Engineering a nanobody against a bacterial putative acetyltransferase

The target was a putative acetyltransferase from bacteria, with this sequence: MKIRPYRETDTEALALLFTRAVHGLAGRDYDERQLKAWAPQPPDLDFWGTRLTTVRTLVAEENSEPVGFISYEQNGHIDLLYASPQSARQGVASALYRETEALLLSSGIRELFTEASTVARPFFESRGFQVTEEQRVELHGITFRRFGMRKVIAGHGE

The starting nanobody, numbered sequentially along its chain, was: EVQLVESGGGLVQPGGSLRLSCTTSTSNFRFYSMGWYRQAPGKQRELVASISPYGSTNYADSMKGRFTISRDNARNTVFLEMNNLTTEDTAVYYCNAISTLFPGYPESYWGQGTQVTVSS

Backbone model:
Amino acid sequence: MKIRPYRETDTEALALLFTRAVHGLAGRDYDERQLKAWAPQPPDLDFWGTRLTTVRTLVAEENSEPVGFISYEQNGHIDLLYASPQSARQGVASALYRETEALLLSSGIRELFTEASTVARPFFESRGFQVTEEQRVELHGITFRRFGMRKVIAGHGE
Amino acid sequence: EVQLVESGGGLVQPGGSLRLSCTTSTSNFRFYSMGWYRQAPGKQRELVASISPYGSTNYADSMKGRFTISRDNARNTVFLEMNNLTTEDTAVYYCNAISTLFPGYPESYWGQGTQVTVSS
């Protein structure tokens, strides 16, 4: 597995990866209306191109195929973190997160923050994030719960 | 429906400065990534600068550190400060808003544009 910066040629593969990952949650914590609002099908590639170029994005690939991505901001914000359901390797999301944490720490960031979905919350808790806010977000009558979460990354001999 | 109202364009001499403003109509401004794009006659629209809901900025390399994007969430407004302008900066400047609320939902809005003309 190789982690590298996003390139504009990745846009379609990442949009499809995101969409498949979201719709793979069917029958768990989300109903069909929520999944369609979260990840419309087919994905809008112009929208995704803009979405991914306005932040920093790292791509994980195996055999020259994207298997996950993370987007983040240089102030410590974790924007998106998604792994291919077909890859199913437990290490993809963790590897993307570790690389991003290391990059941000080396640039002087001492606190990370994110807005986690209900299903993503346990991942971030296992990485030392704590919930600081519960949000109910709404778009076109569709409601989601999400959690503002933060982690201090000082104190490891850095 | 989000409305974007741009202002601050106009005629300026080379070496001059302008400050563009874009005010939004939404109470959800804090969840929008805001950006400025420009389009000169006969050219494709290009990113000038963007700013995340959390204040992180991104600039196109061609701006050479002359432009500064900022936001005021209390006033639902994004700004572009443009310094040391040259005739090559002459273009229509567009405000853009992208919702980050639902990551895959294509909720994007554009302003009508404001003309910036740099001429002696």

All structures and binding effects described here were predicted by computation, and none was measured.

The first variant changed I to L at position 98, in the nanobody's CDR3 loop, where isoleucine lay against target residues F47 and T50. The change was predicted to be tolerated but brought no gain, so the starting design remained the current lead. Leucine kept the contact with F47 and traded T50 for the target's R51, apparently an even exchange.

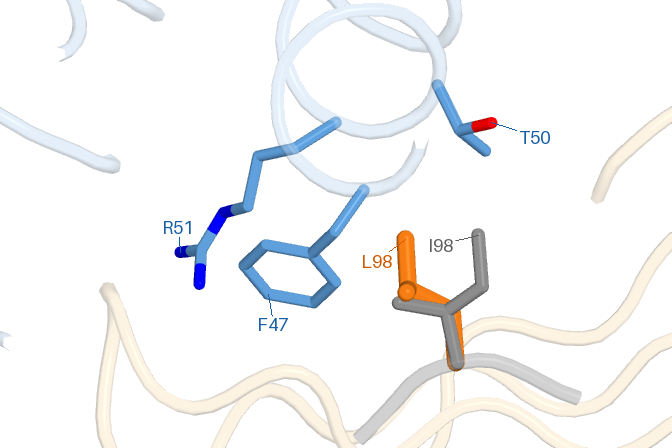
I to L at position 98 is shown with the old side chain in gray, the new one in orange and target residues F47, T50 and R51 in blue. In every panel, a dashed line is a polar contact in that particular model; some don't hold up in repeat predictions, and the text doesn't count them.

Next came Y to F at position 105 in CDR3. The tyrosine touched the target's A37, L139 and H140 and hydrogen-bonded to H140. Predicted binding stayed about the same, and tyrosine was retained. Phenylalanine lost the hydrogen bond but kept the packing and added target P40, which suggested that the ring mattered more than its hydroxyl.

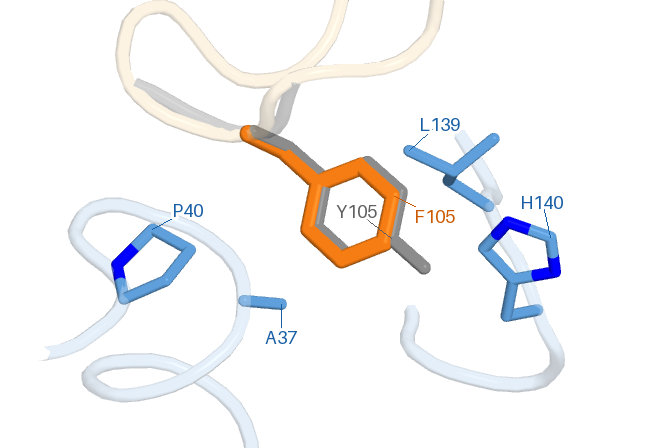
Y to F at position 105 is shown with target A37, P40, L139 and H140.

Changing T to D at position 100 replaced a CDR3 threonine that only grazed the target's R51 and R146. This variant was expected to reduce affinity sharply and was dropped. No reliable bound arrangement emerged. Although nearby arginines might seem to invite an acid, the cost of stripping water from the carboxylate may have outweighed any attraction.

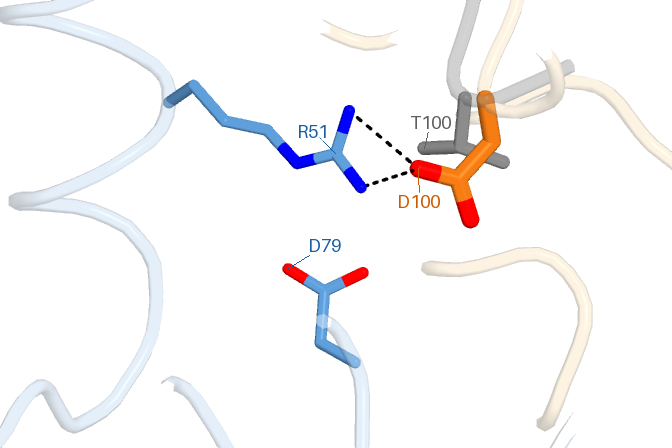
T to D at position 100 is shown with target R51 and D79.

In CDR2, S to D at position 50 altered a serine resting against target T54. The change was predicted to be severely damaging, and serine stayed. The nanobody could not be placed on the target with confidence, perhaps because a negative charge was poorly accommodated beside the neutral threonine.

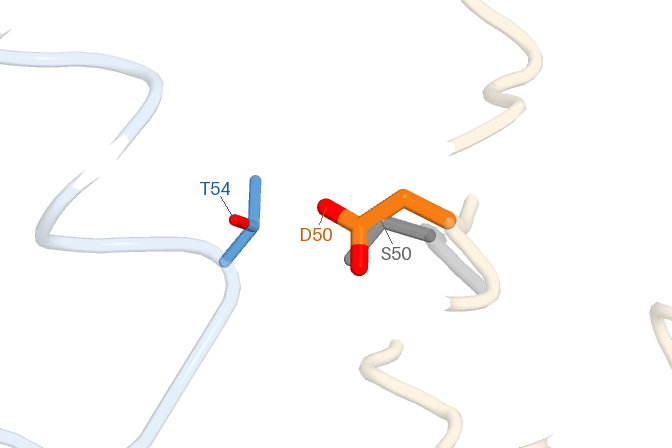
S to D at position 50 is shown beside target T54.

The CDR3 proline that lay against the target's D44 and F47 was tested with P to M at position 106. This variant was predicted to bind far more weakly and was set aside. It gave no dependable complex to inspect, but proline restricts the backbone, and a flexible methionine may have let the loop lose its shape.

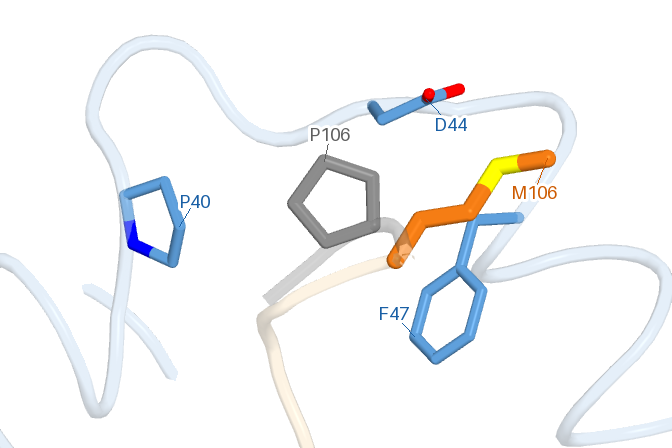
P to M at position 106 is shown with target P40, D44 and F47.

E to D at position 107 shortened a CDR3 side chain that touched target L139. Affinity was expected to be essentially unchanged, so the current lead stood. Aspartate still reached L139, suggesting that the exact length of this acid mattered little.

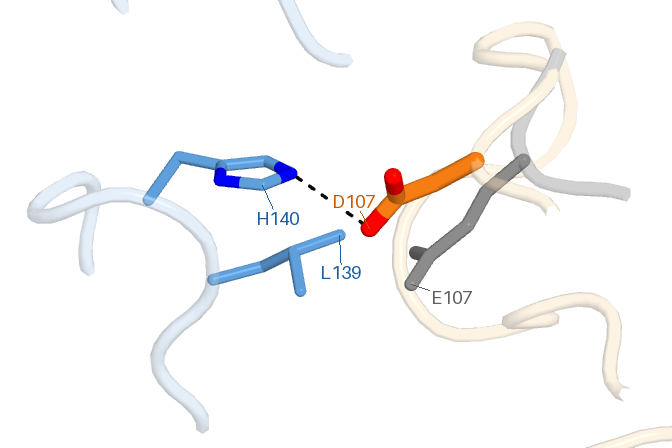
E to D at position 107 is shown with target L139 and H140.

S to G at position 56 removed a CDR2 side chain from a residue that leaned on target E73 and hydrogen-bonded to both E73 and N75. The change was predicted to strengthen binding, and this variant became the current lead. Glycine made only faint contact with those residues, so the contacts did not explain the gain. It may have relieved crowding or allowed a backbone turn that other residues adopt less easily.

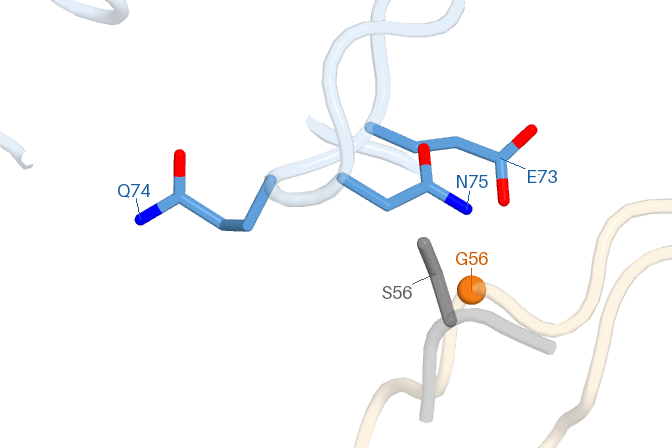
S to G at position 56 is shown with target E73, Q74 and N75.

With G56 in place, L to F at position 101 enlarged a CDR3 residue that sat against target V137. This was predicted to weaken binding and was not kept. The ring touched the target's V137, L139 and R146. Meanwhile, nanobody Y105 lost target L139 and gained P40, and nanobody R30 formed a salt bridge with target E133. The new ring may have disturbed the packing of its own loop, at a cost the added contacts did not repay.

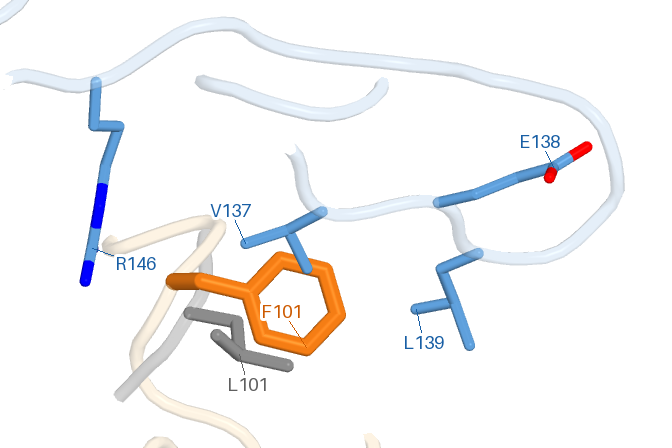
L to F at position 101 is shown with target V137, E138, L139 and R146.

G to R at position 56 put a long, positive side chain where glycine had just brushed the target's E73 and N75. A large loss of affinity was predicted, and glycine remained. No trustworthy binding geometry was found. Any attraction to E73 was presumably outweighed by crowding or backbone strain.

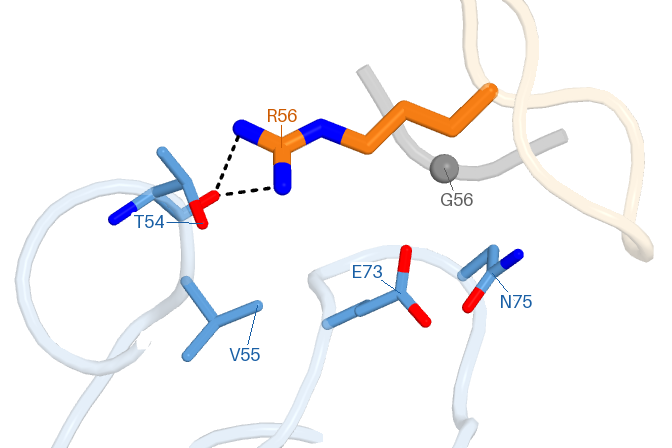
G to R at position 56 is shown with target T54, V55, E73 and N75.

G to K at position 56 placed a slimmer positive residue at the same spot near target E73 and N75. It was predicted to be highly damaging and was discarded. The complex was again uncertain, consistent with a difficulty that went beyond arginine's broad tip.

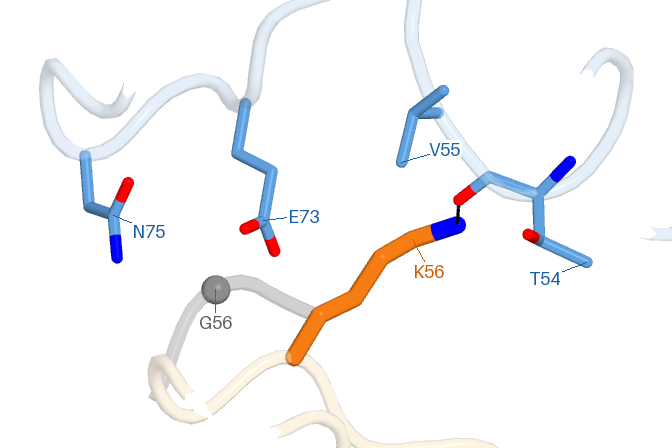
G to K at position 56 is shown with target T54, V55, E73 and N75.

Another variant, G to F at position 56, replaced glycine's light touch on target E73 and N75 with an uncharged ring. It was predicted to bind much more weakly than the current lead, which stood. Phenylalanine lay against the target's E73 and Q74. Elsewhere, nanobody R30, P103 and Y105 gained contacts with target E133, R51 and P40, respectively, while nanobody I98 lost target T50. Such scattered shifts suggested that making room at position 56 disturbed the wider fit, even without a charge.

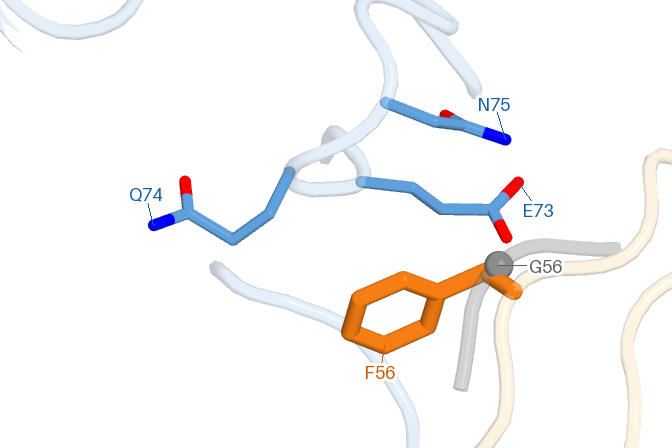
G to F at position 56 is shown with target E73, Q74 and N75.

Back in CDR3, F to I at position 102 replaced a ring that contacted the target's A37, E138, L139 and F144. The change was expected to enhance affinity, and it joined G56 in the current lead. Isoleucine kept L139 and F144, gave up A37 and E138, and reached target W38. The backbone of nanobody L101 also gained a hydrogen bond to target R146, and nanobody P106 met target P40. The smaller, branched side chain probably let the loop settle more closely into this hydrophobic patch.

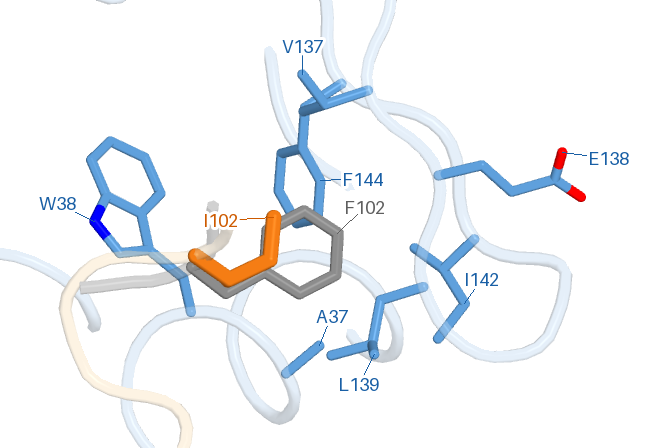
F to I at position 102 is shown with target residues including A37, W38, E138, L139 and F144.

L to Y at position 101 followed, at a residue that now touched target V137 and bonded through its backbone to target R146. Tyrosine was predicted to be tolerated, without an advantage, and leucine stayed. Both interactions persisted, and nanobody I102 also reached V137. An aromatic ring could therefore fit here, although the contrast with phenylalanine might have reflected either the hydroxyl or the smaller neighbor now at position 102.

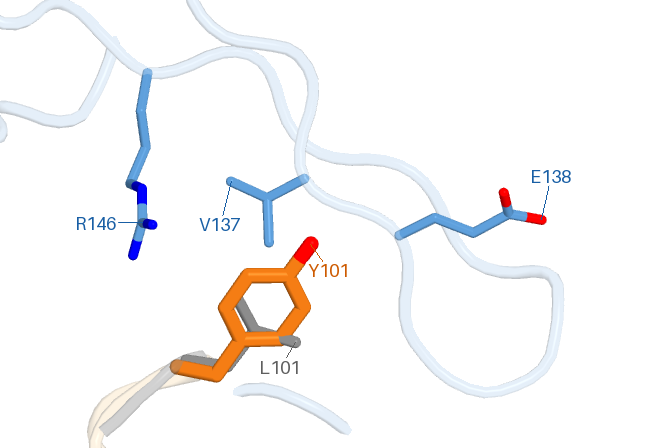
L to Y at position 101 is shown with target V137, E138 and R146.

S to N at position 50 replaced a serine that, in the current lead, both touched target T54 and hydrogen-bonded to its backbone. The variant was predicted to bind about as tightly and was not adopted. Asparagine kept the packing without the hydrogen bond. Because it is close to aspartate in size, charge became the likelier explanation for the earlier result at this position.

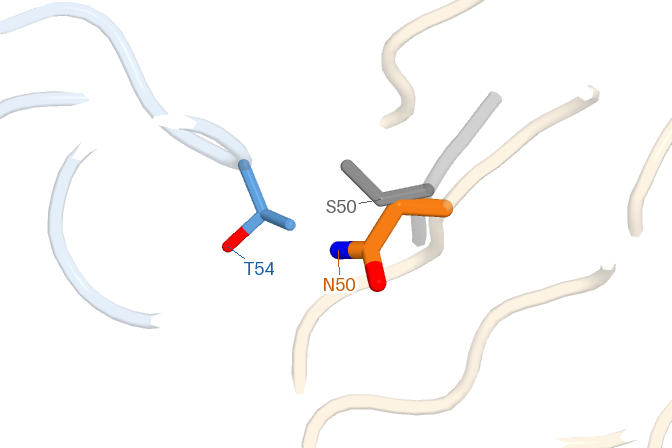
S to N at position 50 is shown beside target T54.

I to V at position 98 trimmed a side chain that by now contacted the target's F47, T50 and R51. This was expected to reduce affinity, so isoleucine was kept. Valine held F47 and T50 but fell short of R51. Since the tolerated leucine had also reached R51, the position seemed to need sufficient hydrophobic length more than a particular branching pattern.

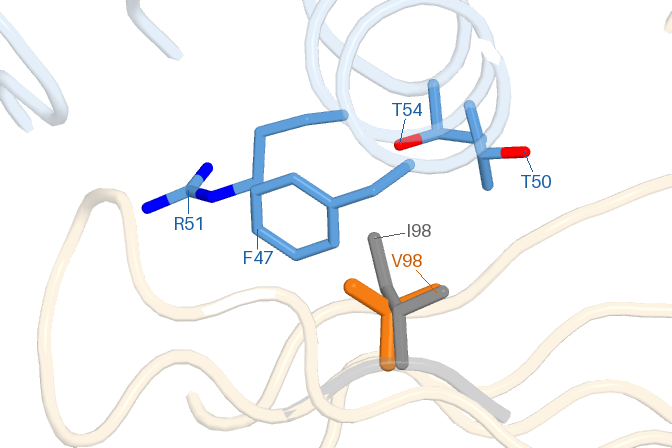
I to V at position 98 is shown with target F47, T50, R51 and T54.

S to N at position 108 changed a CDR3 residue that had no consistent contact with the target. The change was predicted to be advantageous and was carried into the current lead alongside G56 and I102. Asparagine lay against target F47, probably extending the cover that nanobody I98 and P106 already gave that ring.

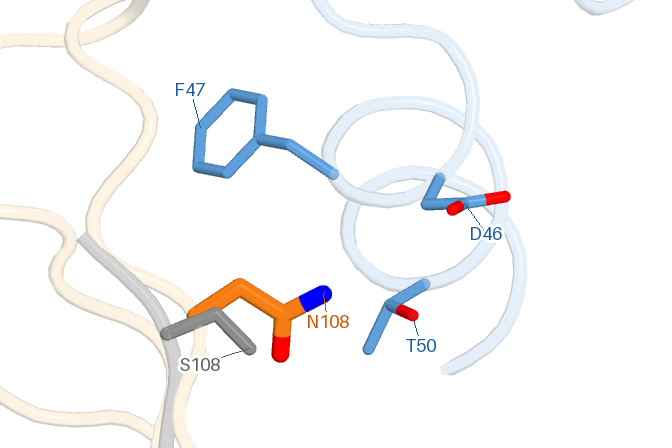
S to N at position 108 is shown with target D46, F47 and T50.

Y to F at position 54 removed a hydroxyl in CDR2. The tyrosine nestled against the target's H77, F113 and E115, with hydrogen bonds to E115 and, through its backbone, to target N75. Little effect on binding was predicted, and tyrosine was retained. Phenylalanine lost the bond to E115 but preserved the rest, while nanobody L47 gained contact with target T53. The ring and backbone appeared to do most of the work.

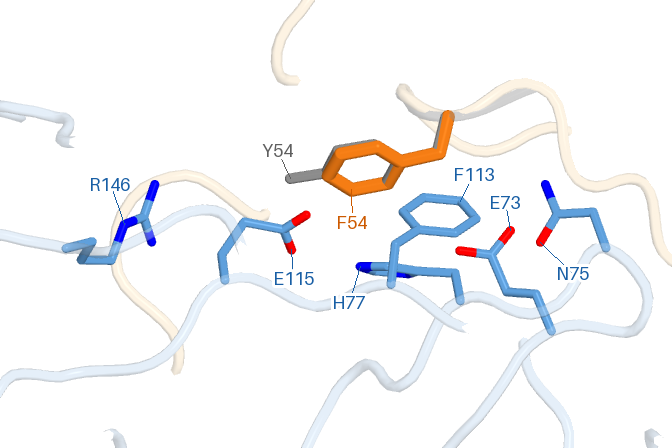
Y to F at position 54 is shown with target residues including N75, H77, F113 and E115.

P to A at position 103 altered a CDR3 proline seated among the target's F18, W38 and L80. The change was predicted to weaken binding greatly and was rejected. Alanine touched only F18. It probably left this hydrophobic pocket underfilled and may also have loosened the loop.

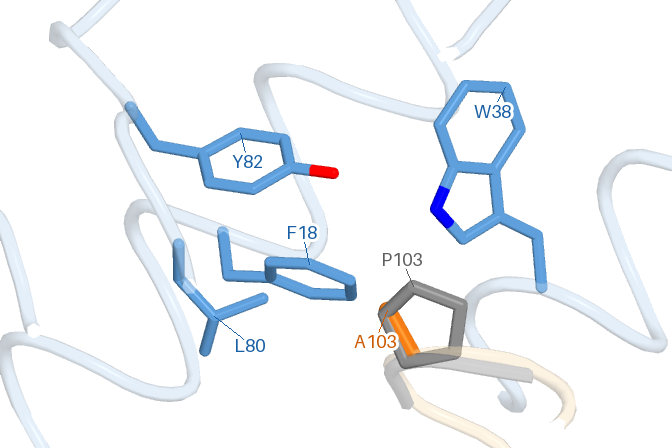
P to A at position 103 is shown with target F18, W38, L80 and Y82.

The best design overall combined S to G at position 56, F to I at position 102 and S to N at position 108. It was predicted to bind far more tightly than the starting nanobody, and its interface was modelled with confidence.

Its sequence was: EVQLVESGGGLVQPGGSLRLSCTTSTSNFRFYSMGWYRQAPGKQRELVASISPYGGTNYADSMKGRFTISRDNARNTVFLEMNNLTTEDTAVYYCNAISTLIPGYPENYWGQGTQVTVSS

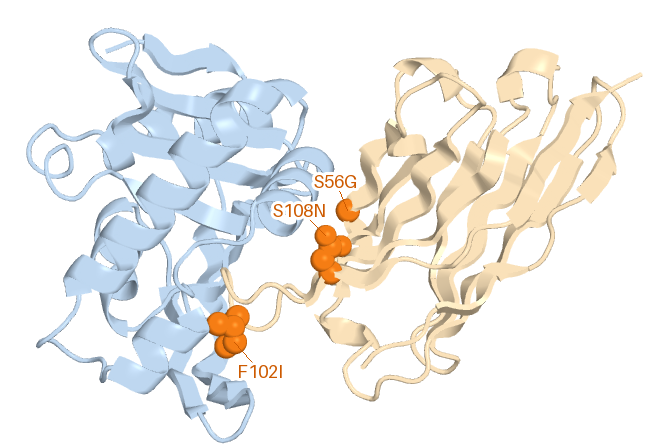
The whole final complex is shown with the target in pale blue, the nanobody in pale orange and the side chains that differ from the start as orange spheres.

Taken together, the predictions favored a CDR3 that fitted closely against the target's hydrophobic surface. In the nanobody, this meant isoleucine or leucine at position 98, isoleucine over phenylalanine at 102 against target W38, L139 and F144, and asparagine over serine at 108 against target F47. Proline was strongly preferred at 103, among target F18, W38 and L80, and at 106, beside target F47. Leucine or tyrosine served at 101 next to I102, either tested ring served at 105, and either acid at 107. Backbone hydrogen bonds from nanobody L101 and G104 to target R146 and W38 completed the modelled fit.

In CDR2, the predictions favored a small, neutral polar residue at position 50 and glycine at 56, with tyrosine or phenylalanine at 54 against target H77, F113 and E115. They disfavored aspartate at 50 or 100, large side chains at 56, valine at 98, the tested replacements of either proline, and phenylalanine at 101, at least beside F102. On this target, close fit and loop shape appeared to count for more than keeping every side-chain hydrogen bond or placing an opposite charge near a charged residue.